# A nanobody against a HigA family antidote protein

The target is a HigA family addiction module antidote protein from an Omnitrophica bacterium, possibly just one domain of it.

Target sequence: MNEKMHPGELLLEELLERGYIPNDFAEQFGLDPQVVLDLCKKESSIDSDLADKLAASLGTSSALWMNLQKSFDEKRMPGDIGC

Starting nanobody: EVQLVESGGGLVQPGGSLRLSCAASGGTVYSLLIGWFRQAPGKEREFVAAILSMVDYTAYADSVKGRFTISADNSKNTAYLQMNSLKPEDTAVYYCAKWVGRIAIDWGQGTLVTVSS

The two are predicted to dock like this:
Amino acid sequence: MNEKMHPGELLLEELLERGYIPNDFAEQFGLDPQVVLDLCKKESSIDSDLADKLAASLGTSSALWMNLQKSFDEKRMPGDIGC
Amino acid sequence: EVQLVESGGGLVQPGGSLRLSCAASGGTVYSLLIGWFRQAPGKEREFVAAILSMVDYTAYADSVKGRFTISADNSKNTAYLQMNSLKPEDTAVYYCAKWVGRIAIDWGQGTLVTVSS
């Protein structure tokens, strides 16, 4: 399993597979369109509140989204740039 | 109902370049998942590239990565496929289509690209 995926990549893949364009998804499910767009562009992260909203909208678990975010964060080095 | 019209095909020598256009009406390219596909003689239609400008999404088939670039100009409501370093195996009729779920619909009429010396 190749695990360098940003959570927004999975979100976008799921939306496109279900026939949603991200803006339309956000409007239909009462989400902030800019939040959905930023996530799909891999420019933001999922917190627990957003994970709950995505889970409710897509019929997934909140844990799915939180685990993806955690896995993505753990592949990044802790912030020591003094090399 | 989105209408897509391809143009820009032609005869080009190996190593050459060509830019295809996919002009849209009845919808806004910015918010469409637009795909380019091609069909060589005697072969099945195959995916080439896709773009969704709204989220800066692009995807390419492995056979064209590094040589082809998909883009869009929202002011002209047109998607483009820039094809560089063309090879004889790129010879095909090229189509653009709107992608919904896993299905490409609203196909254009196709534009022929021939790469030959």

The site is mostly helical. Target Leu12, Leu16, Ile21, Pro22, Leu37 and Cys40 offer a nonpolar surface, accompanied by polar Asn23 and charged Glu17 and Lys41. Numbering is sequential along each chain, not by an antibody scheme.

Every structure here, and every gain or loss in binding, is a computational estimate rather than a measurement. Each variant is made from and compared with the incumbent, the best design so far, and all replacements are in the binder.

## The nonpolar surface and its borders

Q: What happens with L33I in CDR1 and L52Y in CDR2?

A: Predicted binding is much weaker. Binder Leu33 originally rests against target Leu16, and binder Leu52 against target Ile21 and Pro22. The variant has no reliable pose. Isoleucine branches nearer the backbone and tyrosine is bulkier, so either might spoil the fit.

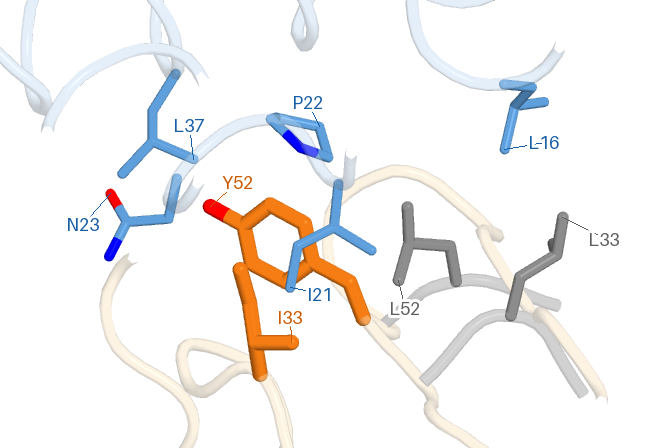
L52Y and L33I near target Leu16, Ile21 and Pro22, with old side chains gray, new ones orange and target residues blue. Here and below, any dashes link polar atoms that lie close in one sampled model; the description keeps to bonds found in a majority of the models.

Q: How does L33P fare with Y57V?

A: The pair gives far weaker predicted binding, and no dependable pose. Binder Tyr57, in CDR2, covers target Leu12 and Leu16. Valine lacks its reach, while proline may distort CDR1.

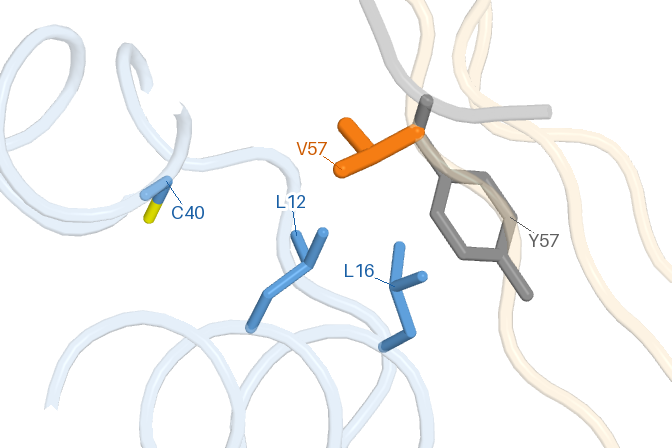
Y57V beside target Leu12, Leu16 and Cys40.

Q: What do V55I and G101R do?

A: They greatly weaken predicted binding, leaving the placement uncertain. Binder Val55 nestles among target Leu12, Pro22, Cys40 and Lys41, and Gly101 in CDR3 forms a backbone hydrogen bond with target Leu16. Neither position may have room for more atoms.

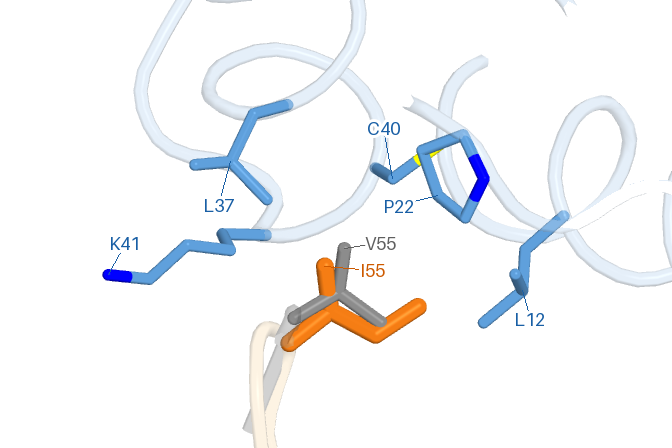
V55I among target Leu12, Pro22, Leu37, Cys40 and Lys41.

Q: What follows from D56T and Y57L, both in CDR2?

A: Predicted binding becomes much weaker, with no convincing complex. Binder Asp56 only grazes target Lys41, so the likelier cause is losing the broad ring over the target's leucines, although the replacements are not separated.

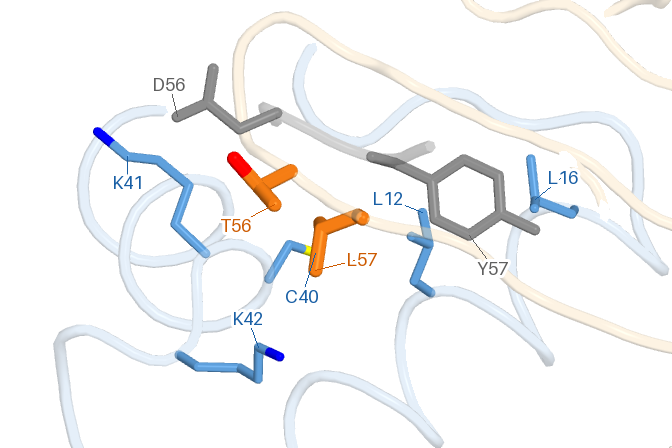
Y57L and D56T near target Leu12, Leu16 and Lys41.

Q: What about S31Y in CDR1 with Y57N?

A: This variant is predicted to bind far more weakly, and its pose is unresolved. Binder Ser31 merely brushes target Ile21. Tyrosine adds bulk there, while polar asparagine at 57 seems a poor partner for target Leu12 and Leu16.

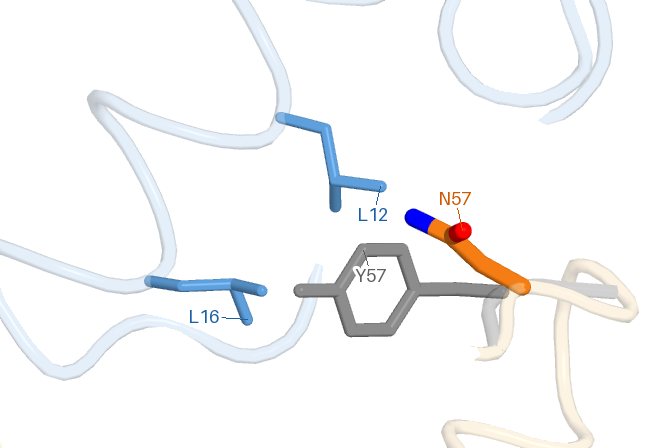
Y57N near target Leu12 and Leu16, with the variant superimposed on the earlier pose.

Q: How do L33I and R102I affect the design?

A: Much weaker predicted binding results, without a trustworthy pose. Binder Arg102, in CDR3, lies along target Glu17 and forms a salt bridge with it. Isoleucine cannot supply that charge, and the side chain facing target Leu16 changes shape too.

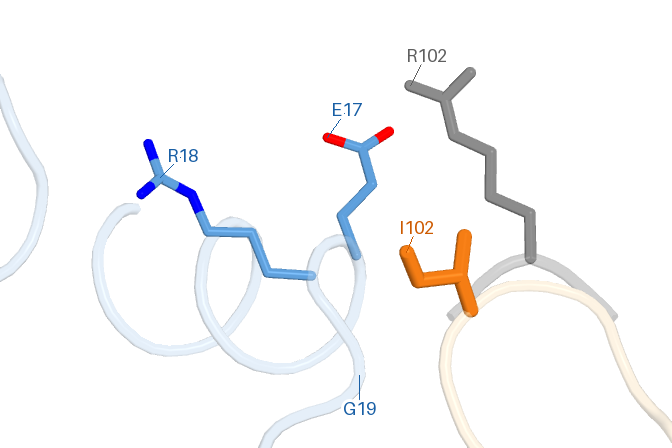
R102I near target Glu17, Arg18 and Gly19, with the variant overlaid on the earlier pose.

## The loops around the site

Q: What comes of S31N with W99I in CDR3?

A: Predicted binding is much stronger, and this variant becomes the incumbent. Binder Asn31 lightly touches target Asn23 as well as Ile21, while position 99 has no persistent target contact before or after. These contacts do not explain so large a gain, and neither replacement can be credited alone.

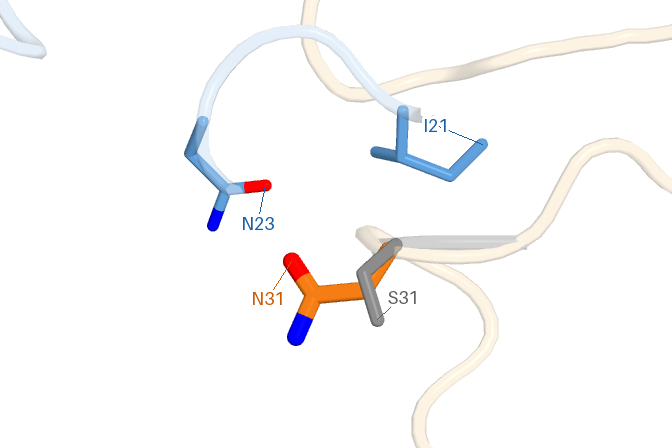
S31N beside target Ile21 and Asn23.

Q: What is the effect of N31F with M54R in CDR2?

A: Predicted binding is far weaker, and no pose is credible. Binder Met54 lies across target Ile21, Pro22, Asn23 and Leu37. Arginine brings a large cation to that largely nonpolar spot, and phenylalanine may crowd the rim at 31.

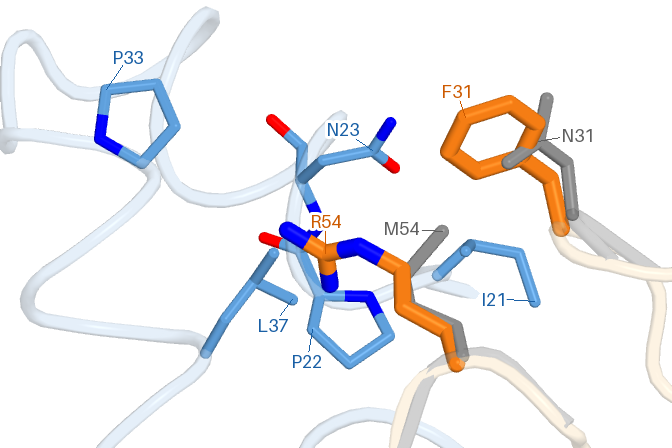
M54R and N31F near target Ile21, Pro22, Asn23 and Leu37, with the variant placed on the earlier pose.

Q: How does the incumbent respond to L33I and Y57L?

A: Its predicted binding turns much weaker, and the docking becomes uncertain. Both original residues touch target Leu16. Since the replacements are nonpolar too, shape probably matters here as well as hydrophobicity.

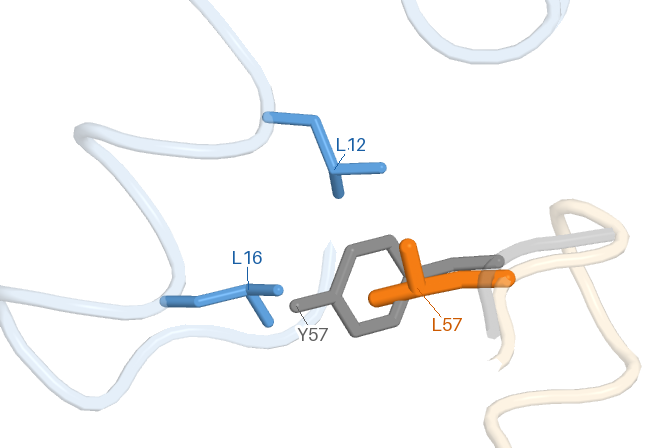
Y57L facing target Leu12 and Leu16.

Q: What do G101D and R102Y bring to CDR3?

A: They bring far weaker predicted binding, with no settled pose. Binder Gly101 sits close to the backbone of target Leu16, and Arg102 pairs with target Glu17. Adding an acid and removing a cation plausibly works against that glutamate.

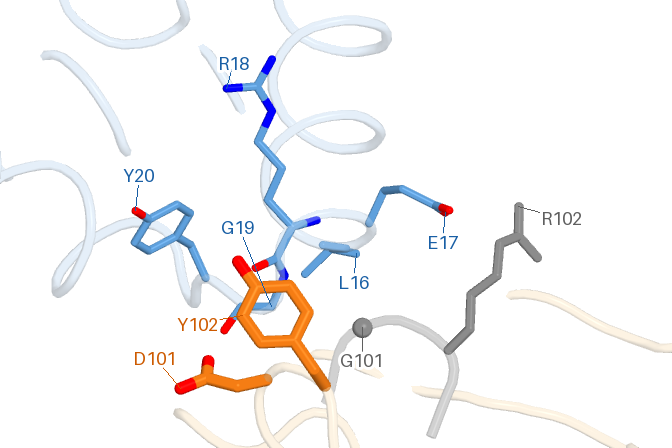
R102Y and G101D near target Leu16, Glu17 and Gly19, with the variant superimposed on the earlier pose.

Q: What happens with M54E and, in CDR3, I103R?

A: Predicted binding is stronger, making this the new incumbent. Binder Glu54 gives up methionine's close fit with target Ile21 and Pro22, stays against Asn23 and Leu37, and gains a hydrogen bond to the Asn23 backbone. A carboxylate suits a backbone NH, which may explain the gain. Position 103 makes no lasting contact either way, but Arg103 could contribute indirectly.

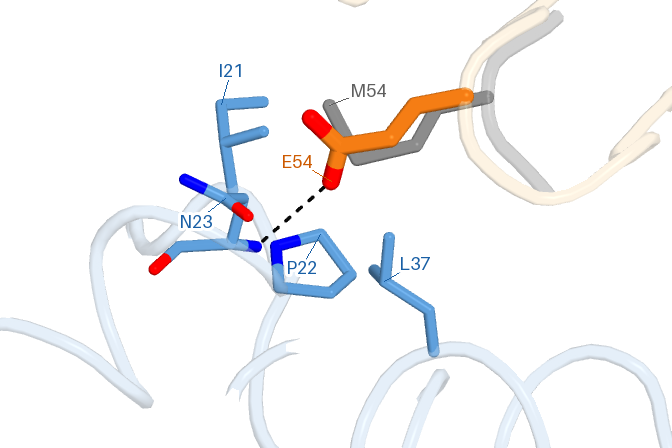
M54E beside target Ile21, Pro22, Asn23 and Leu37.

Q: How does N31M fare with L52F?

A: The prediction is much weaker binding, without a reliable pose. Both side chains grow near target Ile21, which binder Asn31 skims and Leu52 presses against. As with tyrosine earlier, a ring at 52 may not fit over target Ile21 and Pro22.

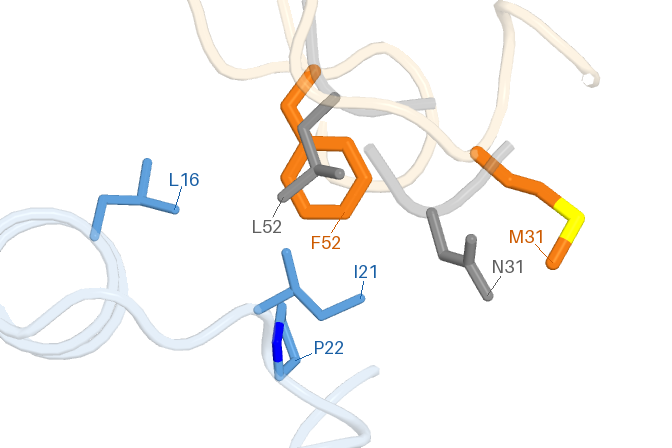
L52F and N31M near target Leu16, Ile21 and Pro22.

Q: What do E54D and R102Y change?

A: They make predicted binding far weaker. Binder Asp54 still meets target Leu37 but loses the Asn23 hydrogen bond, presumably being too short. Binder Tyr102 lies against target Glu17 without a salt bridge. New contacts do not compensate: binder Asp56 forms a salt bridge with target Lys41, and binder Val100 settles against target Gly19.

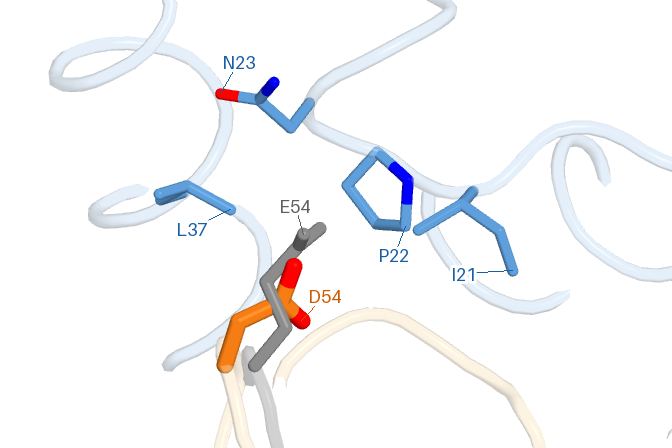
E54D near target Asn23 and Leu37.

Q: What results from N31I with V100N in CDR3?

A: Predicted binding is much weaker. Binder Ile31 now sits firmly against target Ile21, while position 100 still only grazes target Gly19. However, binder Leu52 loses its hold on Ile21, and binder Glu54 loses its packing and hydrogen bond with target Asn23. The new contact may displace more useful ones.

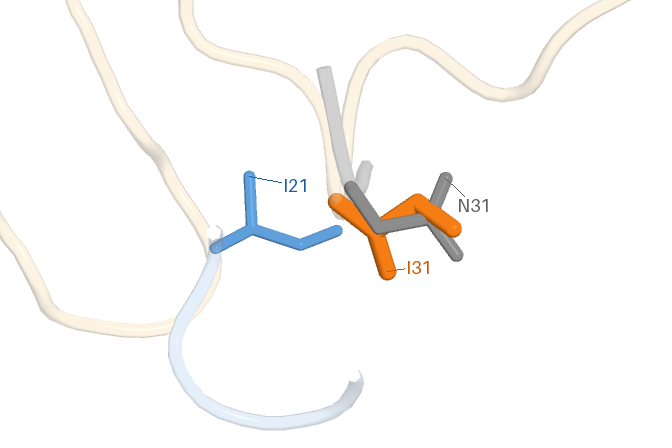
N31I next to target Ile21.

## The Lys41 and Glu17 edges

Q: What is the outcome of D56Q and V100T?

A: Far weaker binding is predicted. Binder Gln56 brushes target Glu43 as well as Lys41, and Thr100 skims target Gly19 as valine does. Losing a negative charge near Lys41 might matter, but these faint contacts do not account for the drop.

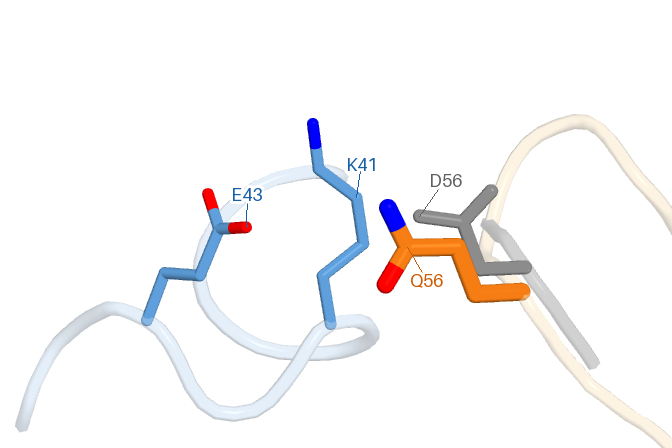
D56Q near target Lys41 and Glu43.

Q: How do L52S and R102K play out?

A: Predicted binding is much weaker, and the pose shifts. Binder Ser52 loses target Pro22 and scarcely reaches Ile21. Binder Lys102 trades the Glu17 salt bridge for hydrogen bonds to the backbones of target Glu17 and Arg18, and leans against Arg18.

Binder Leu33 moves from target Leu16 to Ile21, binder Val55 leaves target Leu37 and Cys40, and binder Val100 meets target Tyr20 and Asp24. Keeping the positive charge does not preserve the arrangement, perhaps because serine leaves a gap.

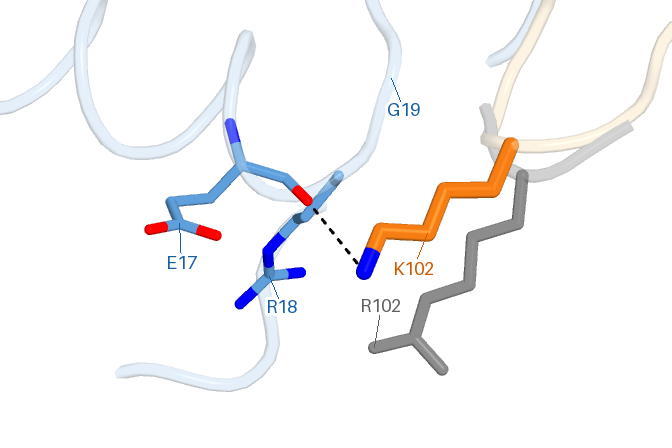
R102K near target Glu17, Arg18 and Gly19, with the old binder overlaid on the new pose.

Q: What about L33I together with R102Y?

A: Binding is again predicted to be far weaker, with no dependable pose. The variant reshapes the side chain against target Leu16 and removes the charge paired with target Glu17. Either could be responsible.

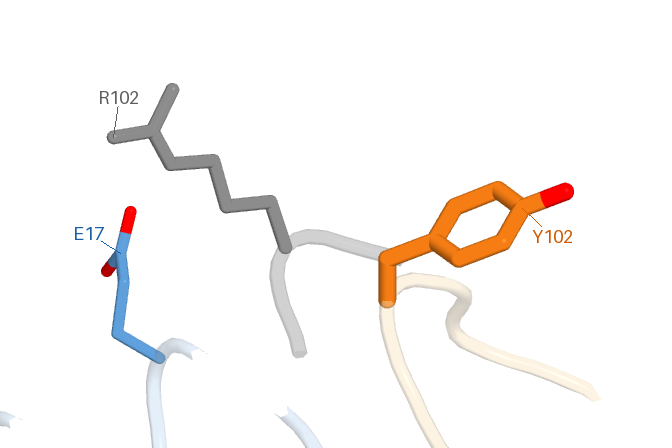
R102Y beside target Glu17, with the variant placed on the earlier pose.

Q: How does CDR3 respond to V100I and G101E?

A: Predicted binding is much weaker, and the complex is poorly defined. In the incumbent, binder Val100 skims target Gly19, and Gly101 only lightly touches target Leu16, Glu17 and Gly19. Glutamate may crowd this approach or repel Glu17.

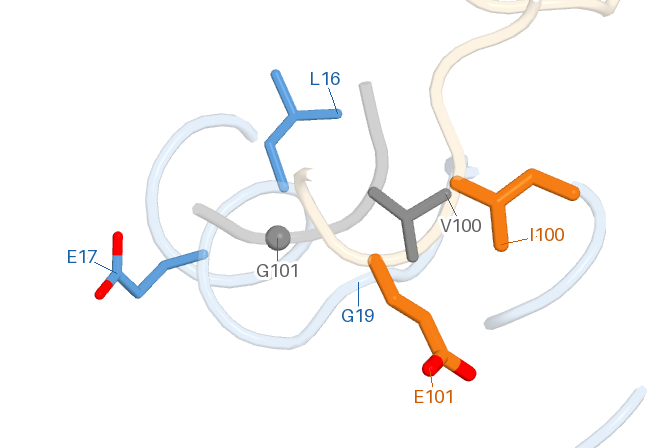
G101E and V100I near target Leu16, Glu17 and Gly19.

Q: What do D56S and Y57R do?

A: They leave predicted binding far weaker and the pose in doubt. Serine removes the acid near target Lys41. Arginine, flexible and charged, seems ill suited to replace the ring over target Leu12 and Leu16.

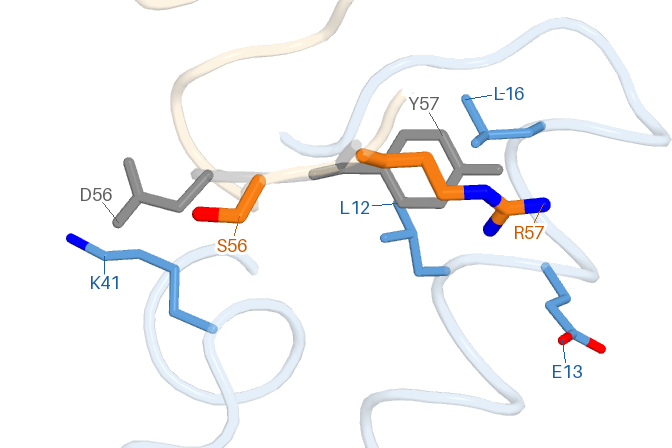
Y57R and D56S near target Leu12, Glu13, Leu16 and Lys41.

## The whole interface

The best design carries S31N, M54E, W99I and I103R. Its interface is modelled with confidence, and its predicted binding is much stronger than the starting nanobody's.

Final nanobody: EVQLVESGGGLVQPGGSLRLSCAASGGTVYNLLIGWFRQAPGKEREFVAAILSEVDYTAYADSVKGRFTISADNSKNTAYLQMNSLKPEDTAVYYCAKIVGRRAIDWGQGTLVTVSS

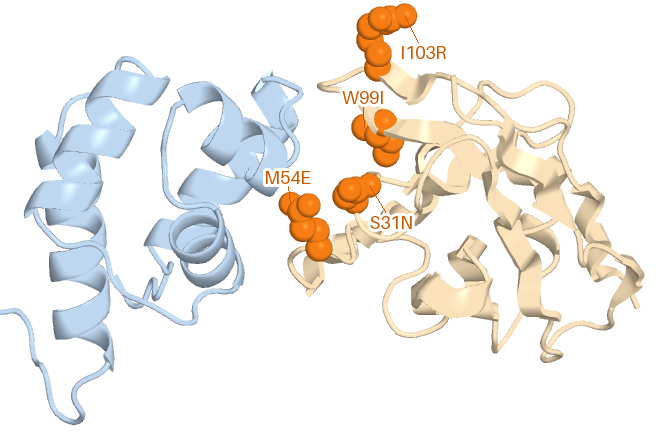
The final complex, with the target pale blue, the binder pale orange and side chains that differ from the start as orange spheres.

Because replacements come in pairs, preferences at single positions remain inferences. The predictions favor a closely fitted nonpolar core: binder Leu33 against target Leu16, Leu52 against target Ile21 and Pro22, compact Val55 among target Leu12, Pro22, Leu37, Cys40 and Lys41, and aromatic Tyr57 over target Leu12 and Leu16. Around it, they favor binder Glu54, long enough to reach the target's Asn23 backbone, and Arg102 paired with target Glu17.

They also favor a small polar residue at binder position 31 and retaining Asp56, Val100 and Gly101. Ile99 and Arg103 accompany the gains without steady target contacts. The predictions argue against bulk at 31, 55 or 101, rings or serine at 52, reshaping Leu33, and giving up the ring at 57 or the salt bridge at 102.